# Designing an antibody Fv against Tetrahymena thermophila glutathione transferase

Target sequence: MDSSNTTNQIGKKQTQESKELIIGYLENASRGQTVRYILDLVGFPYTEHKYTSTSTEWEKKKFELGLDFPNLPYLIYGDFSISESQNIVNYLIELTNQQYLYGEGKEKYRVDNIRFVCDDLFSQVYQASKQTEEGNNMLNSQVIPKIQQLQKALGNKPQFFEKLTIADIYAYAALKNFRIGCSKAYTEFASTFDPFLKRLEEILSKKNQFKNK

Starting Fv, with heavy (H:) and light (L:) chains each numbered sequentially: VH: DVQLQESGPSLVKPSQTLSLTCSVTGDSSYLPGWSWIRKFPGNRLEYMGYVRYSGSAKYNPSLKSRISITRDTSKNQYYLDLNSVTTEDTATYYCANQLLDYWGQGTLVTVSA VL: DIVLTQSPATLSVTPGNSVSLSCRASQSINLHLHWYQQKSHESPRLLIKYALARLSGIPSRFRGRGRGTRFRLSINSVETEDFGMYFCQQSQEEIFTFGGGTKLEIK

Computed backbone of the complex, before any changes:
């Protein structure tokens, strides 16, 4: 690793490919992945700063990035910086003029209902994935009932509402984590959610050319 | 995947209304809206406007009140009406999704007496 | 109105050589600039979104760059399939505008 350019200053000289949007996130964390899925959907160019739970890199950089509220995920765009995944998602939608993703009229509140349920599921699925008595209780008392409610809301539709919304992106992230972390429980829902997940994956892959950097 | 096809007359007389249809096939339910664009002789492109699935539309001010873009969601069809045409409206007309990722083949419309 | 000025109007090149096409905006549009290719008797094809982001399936010899008012599309080692018209388009406003185009032709 070349240490000759070790300054902490994130400026145009430090940005390697003239890209000015930087997303920092914890690898495999649901909220960081949700931000990435929005970026893939809208097609805006970005550079990734991945952090792992086994590295001290985040703790070393946390207070050096100019964030008012340091946390993962974060967004840096020129001299503008923010954290909190839902805040970042809203900014990206506004930046790219894709406000239709919120839903229209009263449907916006139904979209947000799913968005917030799925955001809660991010941590609940993680806890339920642990092989402990507490994890099993979380799975049965909180996770499964919410997954059943999502199953009913989706039905046999390709997406939750007439057009694609952020509810679909949040559900995509939550359900992928449920499939991985609670794979046995997921099998009871696979006929409903496998087509949904596959379709979203195809949509997202069509839009992202700056992926995986 | 998503396919778009323009249809309508290839010849329209001055002062008449030019009416075109965009038929969309494939899975288009993740796309928020649909646009019309035209290409004049000499390769100049003009964005005409869009309609969203909700029926909300917005138009290029250069077309003033001559333009209407509408939809029929049950047929997955999107319509362009351009009133009071002149020979200056001779162009190849394209439909596309609102963000211009997917385009139809285009249809040449000649406005001539 | 945001006016996009493309230059040159025509660019003649021998296959294998590299070229750069320019698009200039009358006011800052940040990164809200997109590039299209249109070959004879075909519809426009989106190559680059937001000045920099190459779409899936577009060859890596196409590269976009720029921000604000000055944008470029580079084609390294032009191939015979690349000849045709190239347009830039802005999305800073909901009613898009296009540049006048650059014709890339064989020398």
């Amino acid at each position: 690793m070349d240490s000759s350019n070790t300054t902490n200053q994130i400026g145009k000289k430090q940005t390697q490919e003239s890209k000015e949007l930087i997303i920092g996130y914890l690898e495999n964390a649901s909220r960081g992945q949700t931000v990435r899925y929005i970026l893939d959907l809208v097609g805006f160019p970005y550079t990734e700063h991945k952090y792992t739970s086994t590295s001290t890199e985040w703790e070393k950089k946390k207070f050096e990035l100019g964030l008012d509220f340091p946390n993962l995920p974060y967004l840096i765009y020129g001299d503008f910086s923010i954290s909190e995944s839902q805040n970042i998602v809203n900014y990206l939608i506004e930046l790219t003029n894709q406000q239709y993703l919120y839903g229209e009229g009263k449907e916006k509140y139904r979209v947000d209902n799913i968005r917030f349920v799925c955001d809660d599921l991010f941590s609940q699925v993680y806890q339920a994935s642990k092989q402990t008595e507490e994890g099993n209780n979380m799975l049965n008392s909180q996770v499964i009932p919410k997954i059943q409610q999502l199953q009913k809301a989706l039905g046999n539709k390709p997406q939750f509402f007439e057009k694609l919304t952020i509810a679909d992106i949040y559900a995509y992230a939550a359900l992928k984590n449920f499939r991985i972390g609670c794979s046995k429980a997921y099998t009871e829902f696979a006929s409903t959610f496998d087509p949904f997940l596959k379709r979203l994956e195809e949509i997202l892959s069509k839009k992202n050319q700056f992926k995986n950097k | 995947d998503v396919q778009l096809q323009e249809s309508g007359p290839s010849l329209v007389k001055p002062s008449q209304t030019l009416s075109l249809t965009c038929s969309v096939t494939g899975d288009s339910s993740y796309l928020p809206g649909w646009s019309w664009i035209r290409k004049f002789p000499g390769n100049r492109l003009e964005y005409m406007g869009y309609v969203r699935y909700s029926g909300s539309a917005k138009y290029n001010p250069s077309l003033k009140s001559r333009i209407s873009i509408t939809r029929d969601t049950s047929k997955n069809q999107y319509y362009l009406d351009l009133n009071s045409v002149t020979t200056e409206d001779t162009a190849t007309y394209y439909c596309a999704n609102q963000l211009l990722d997917y385009w139809g083949q285009g249809t040449l419309v000649t406005v001539s007496a | 109105d945001i006016v996009l000025t493309q230059s040159p109007a025509t660019l003649s090149v021998t296959p294998g050589n590299s070229v750069s096409l320019s698009c200039r905006a009358s006011q800052s549009i940040n990164l809200h600039l997109h590039w299209y290719q249109q070959k004879s008797h075909e519809s426009p094809r989106l190559l680059i979104k937001y000045a920099l982001a190459r779409l899936s399936g577009i060859p890596s010899r196409f590269r976009g760059r720029g921000r604000g008012t000055r944008f470029r599309l580079s084609i390294n080692s032009v191939e015979t399939e690349d000849f045709g018209m190239y347009f830039c388009q802005q999305s800073q406003e909901e009613i898009f505008t296009f540049g006048g185009g650059t014709k890339l032709e064989i020398k």

All structures and binding outcomes here are computed predictions, not measurements.

## CDR-L2 and its partner loops

How does L:A53V, in CDR-L2, compare with the starting design?

Result: It scores above it and becomes the working design. Both alanine and valine rest against target Pro45, and the branched valine probably covers that nonpolar ring better. An unfavorable approach of L:Lys49 to the like-charged target Lys207 also disappears.

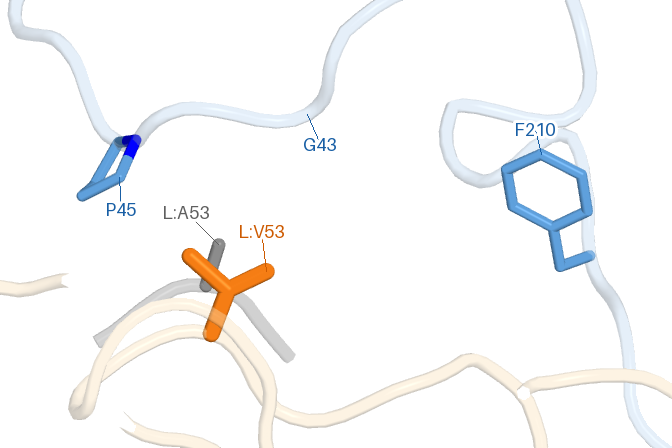
L:A53V beside target Gly43, Pro45 and Phe210, with the old side chain gray, the new one orange and target residues blue. Throughout, dashed lines are the polar contacts of just the one model drawn; a bond that most other predictions lack is treated as absent in the text.

What follows from pairing H:D101E in CDR-H3 with L:N30D in CDR-L1?

Result: The predicted gain is large, and both changes carry forward. H:Asp101 has no stable contact in the working design, whereas the longer glutamate reaches target Lys207 to form a salt bridge. L:Asp30 keeps the asparagine's hydrogen bond to target Tyr77, although L:Arg67 now sits near the like-charged target Lys19. The salt bridge is a plausible cause, but neither change is tested alone.

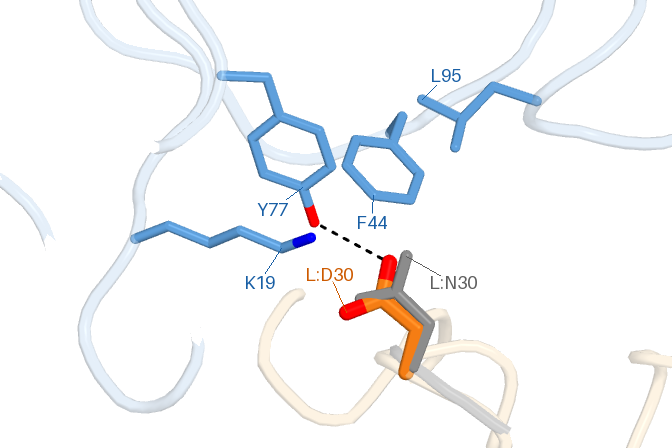
L:N30D with target Lys19, Phe44, Tyr77 and Leu95.

Does L:R54Y, in CDR-L2, make a difference?

Result: The candidate scores level with the working design and is set aside. Arginine only grazes target Phe210, while tyrosine forms a backbone-to-backbone hydrogen bond with it and lies against target Lys213. These added contacts bring no clear benefit.

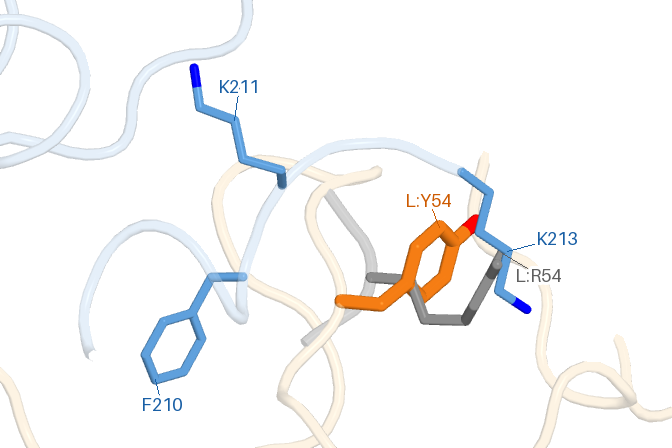
L:R54Y with target Phe210, Lys211 and Lys213.

## CDR-H2, the light framework and CDR-L3

What happens with H:S54T in CDR-H2 and L:K49S in the framework?

Result: There is no clear predicted change, so the working design stays. Threonine preserves serine's hydroxyl and its hydrogen bond to target Glu104, adding some packing there. At L:49, lysine and serine alike only brush target Gly43.

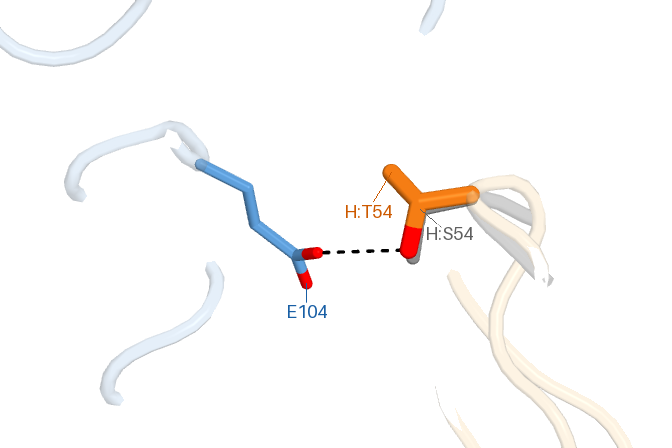
H:S54T beside target Glu104.

How does the charge reversal L:E94K in CDR-L3 fare?

Result: It ties with the working design and is not kept. Glutamate has no lasting contact and lysine just reaches target Gln99, so this position is probably too peripheral for charge to matter.

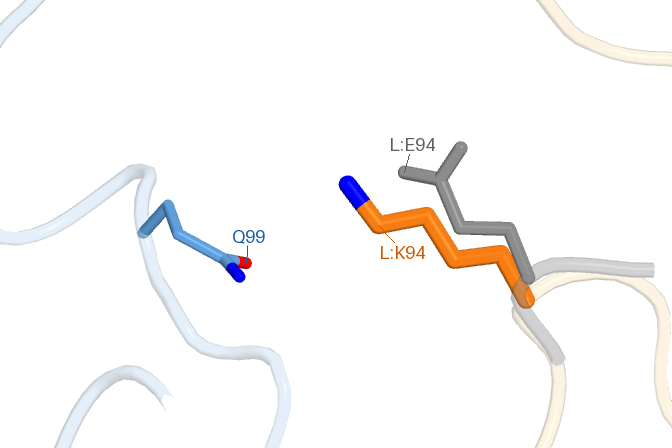
L:E94K near target Gln99.

## The light chain's CDRs and CDR-H1

What if L:E94K is joined by L:Y50W and L:L55R in CDR-L2?

Result: The candidate scores about the same and is dropped. Like tyrosine, tryptophan covers target Gly43, Phe44, Pro45 and Thr96, and it adds a hydrogen bond to the backbone of target Val42. Either aromatic ring seems to suit this patch. L:55 trades a faint touch on target Phe210 for one on Gln209, and L:Lys94 remains marginal.

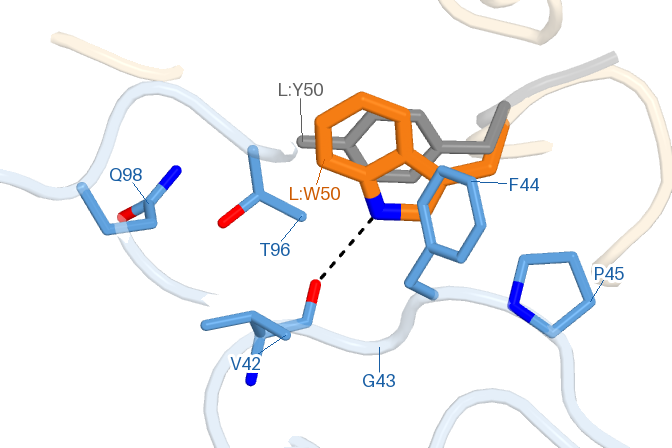
L:Y50W with target Val42, Gly43, Phe44, Pro45, Thr96 and Gln98.

What is the effect of L:D30Y in CDR-L1?

Result: This change scores below the working design and is discarded. Aspartate's hydrogen bond to target Tyr77 gives way to packing, and L:Arg67 loses its own bond to Tyr77. New contacts elsewhere do not compensate, suggesting that this target hydroxyl is better served by polar partners than by bulk at L:30.

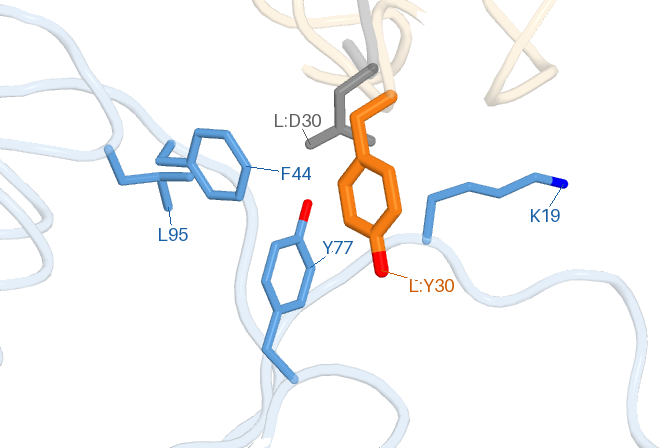
L:D30Y with target Lys19, Phe44, Tyr77 and Leu95.

How do H:S29A and H:L31W act together in CDR-H1?

Result: They give a predicted loss, and neither is kept. H:Ser29 hydrogen-bonds to target Arg199 and uses its backbone to bond with target Gln159 and Leu164. Alanine, lacking the hydroxyl, retains only the Gln159 bond. H:Leu31 skims target Lys163, whereas tryptophan leans on target Lys207. The lost bonds, the added bulk or both could be responsible.

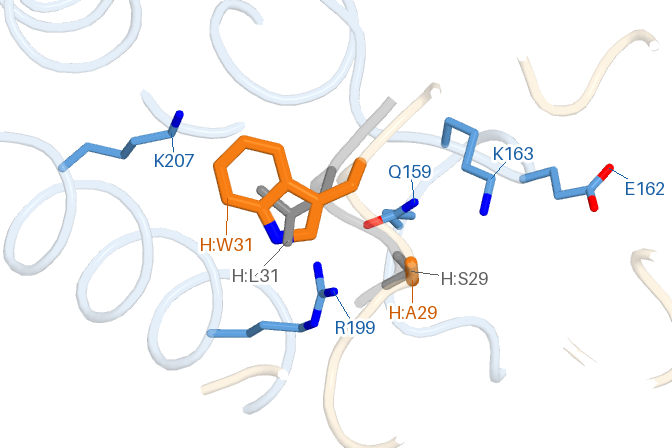
H:S29A and H:L31W with target Gln159, Glu162, Lys163, Arg199 and Lys207.

## The rim of the interface

What comes of combining H:S56K in CDR-H2, H:Q98E in CDR-H3 and L:E94K?

Result: The prediction is essentially unchanged, as is the working design. Neither heavy-chain position holds a contact before or after, and L:Lys94 again only grazes target Gln99. Charges without partners appear to add little.

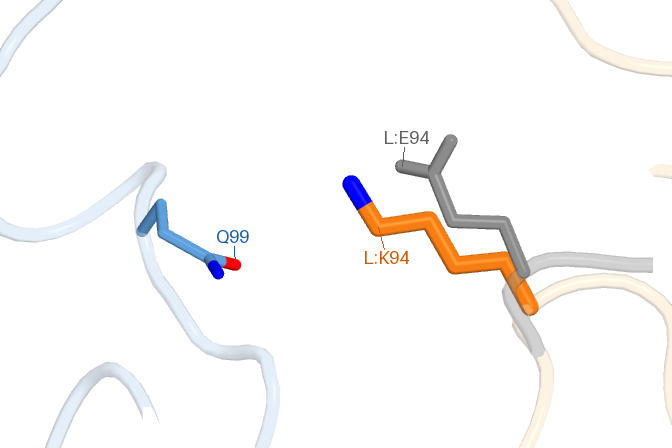
L:E94K beside target Gln99.

## The Pro45 patch and the groove near Leu164

How does the Fv respond to H:L31I, L:D30L and L:Y50V?

Result: It scores far below the working design, and the candidate is abandoned. The complex cannot be placed with confidence, so its new contacts are unknown. Leucine cannot supply L:Asp30's hydrogen bond to target Tyr77, and valine is much smaller than the L:Tyr50 ring over target Pro45. These seem likelier causes than replacing the lightly engaged H:Leu31, though the effects are not separated.

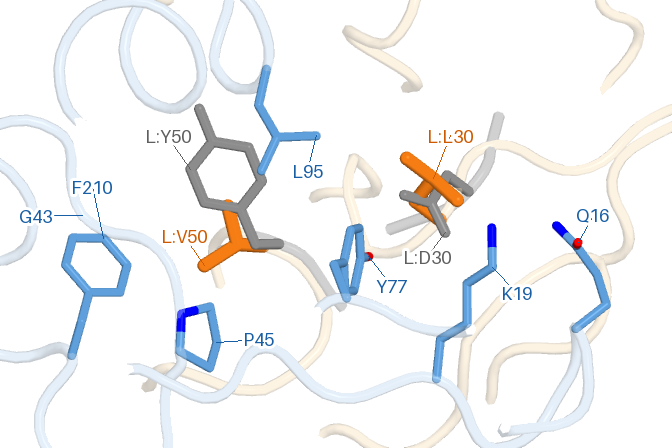
L:Y50V and L:D30L with target Gln16, Lys19, Gly43, Pro45, Tyr77, Leu95 and Phe210.

Where do H:Y30R in CDR-H1 and L:S56D in CDR-L2 leave the design?

Result: The candidate comes out even and is not adopted. H:Tyr30 lies against target Leu164, Ile203 and Lys207, but arginine keeps only Ile203. L:56 exchanges packing on target Gln209 for a slight touch on Lys206, and H:Glu101 loses its salt bridge. New heavy-chain contacts with target Lys163, Glu104 and Glu107 may offset these losses.

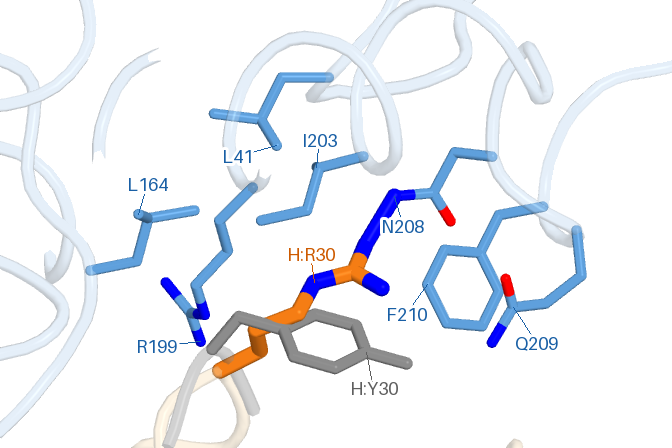
H:Y30R with target Leu164, Arg199, Ile203 and neighboring residues.

What about H:Y30D together with L:Y50N?

Result: A large predicted loss rules out the pair. H:Asp30 keeps target Leu164 and forms a salt bridge with Lys207, but gives up Ile203. L:Asn50 replaces the ring's broad packing with a hydrogen bond to the backbone of target Gly43. Both large losses so far put a small residue at L:50, whereas tryptophan is tolerated. That points to a need for a broad aromatic surface, although L:50 never changes alone.

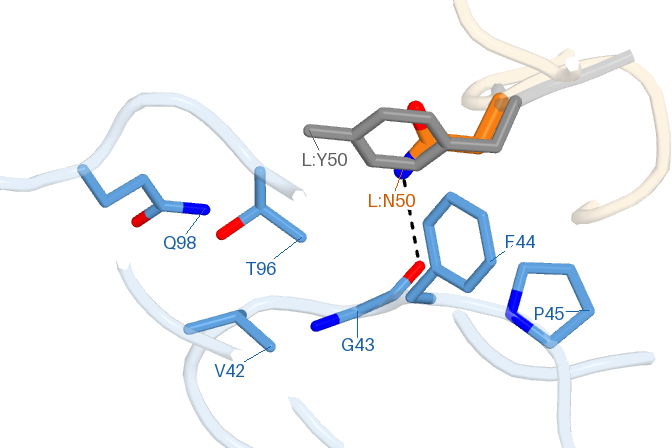
L:Y50N with target Val42, Gly43, Phe44, Pro45, Thr96 and Gln98.

## The loops around Gln159 and Phe210

Do H:S29R and L:R54N shift the prediction?

Result: The candidate scores on a par with the working design, which stands. H:Arg29 loses serine's bond to target Arg199 but, unlike alanine, keeps both backbone bonds, to target Gln159 and Leu164. The hydroxyl therefore seems dispensable. L:Asn54 gives up only a faint contact with target Phe210.

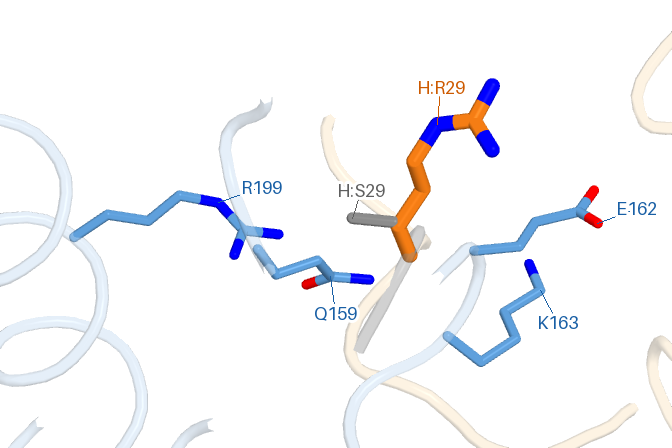
H:S29R with target Gln159, Glu162, Lys163 and Arg199.

What do L:L31I in CDR-L1 and L:V53Y in CDR-L2 produce?

Result: Neither a predicted gain nor a loss emerges, and both are left out. Isoleucine stays on target Phe44 but swaps Pro45 for Leu95. Tyrosine extends valine's Pro45 contact to target Phe44 and Phe210, and hydrogen-bonds to Tyr77 and the Lys19 backbone. Meanwhile L:Asp30 loses target Tyr77, L:Tyr50 loses Gly43, and H:Ser29 loses Leu164, so the gains may simply be cancelled.

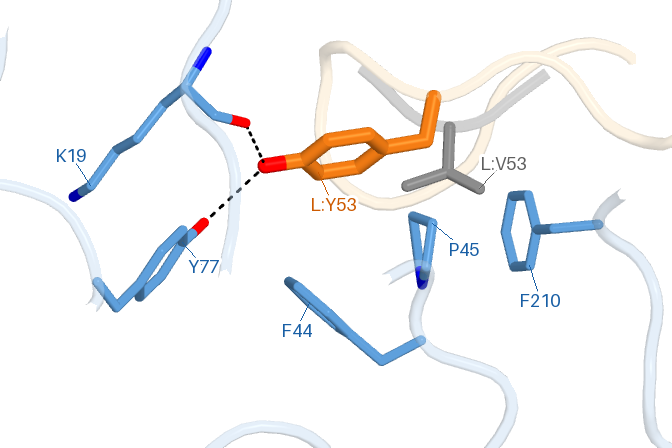
L:V53Y with target Lys19, Phe44, Pro45, Tyr77 and Phe210, the old binder laid onto the new pose.

How do H:S56T, L:R54Y and L:L55R fare in combination?

Result: The candidate scores above the working design and replaces it. H:Thr56 hydrogen-bonds to target Glu104, where serine had no stable contact. L:Tyr54 pairs its backbone with target Lys211 and rests on Lys213. L:Arg55 settles against target Phe210, which leucine only brushed, and L:Lys49 joins it there. Neither light-chain change gives a gain in its earlier setting, so the benefit may come from the threonine or from the combination.

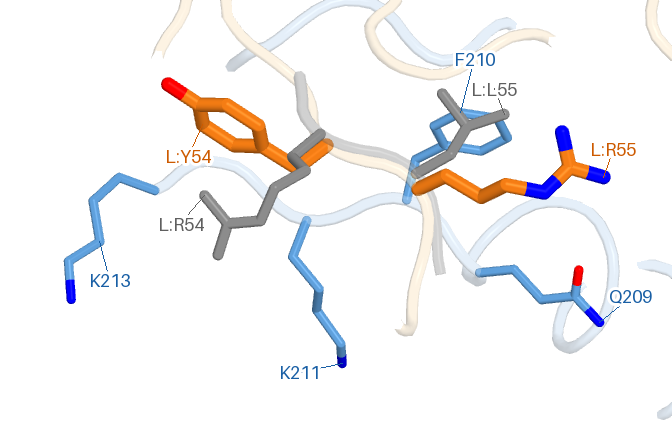
L:R54Y and L:L55R with target Gln209, Phe210, Lys211 and Lys213.

## What this target wants

The best design carries H:S56T, H:D101E, L:N30D, L:A53V, L:R54Y and L:L55R. It scores far above the start, with a confidently predicted interface.

Its sequence: VH: DVQLQESGPSLVKPSQTLSLTCSVTGDSSYLPGWSWIRKFPGNRLEYMGYVRYSGTAKYNPSLKSRISITRDTSKNQYYLDLNSVTTEDTATYYCANQLLEYWGQGTLVTVSA VL: DIVLTQSPATLSVTPGNSVSLSCRASQSIDLHLHWYQQKSHESPRLLIKYALVYRSGIPSRFRGRGRGTRFRLSINSVETEDFGMYFCQQSQEEIFTFGGGTKLEIK

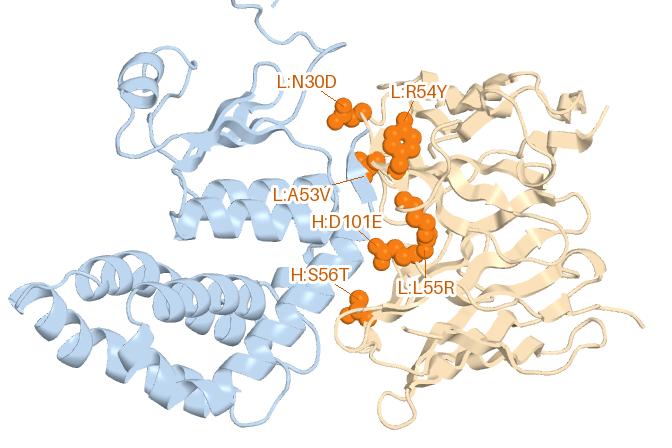
The whole final complex, with the target pale blue, the binder pale orange and side chains that differ from the start as orange spheres.

On the light chain, the predictions favor a large aromatic at L:50 over target Gly43, Phe44, Pro45 and Thr96, with valine rather than alanine at L:53. They favor a small hydrogen-bonding residue such as aspartate at L:30, facing target Tyr77. In the best design, L:Tyr54, L:Arg55 and L:Ser56 follow target Gln209 to Lys213 through packing and backbone bonds.

On the heavy chain, the favored arrangement has glutamate at H:101 reaching target Lys207, and hydroxyls at H:54 and H:56 meeting target Glu104. CDR-H1 adds a salt bridge from H:Asp27 to target Arg199, backbone bonds from H:29, and H:Tyr30 packing on target Leu164 and Ile203, though arginine at H:30 is tolerated in one pairing.

The predictions argue against small residues at L:50, bulky or nonpolar ones at L:30, and alanine at H:29 combined with tryptophan at H:31. New charges at the rim offer little, and extra contacts alone do not ensure a predicted gain.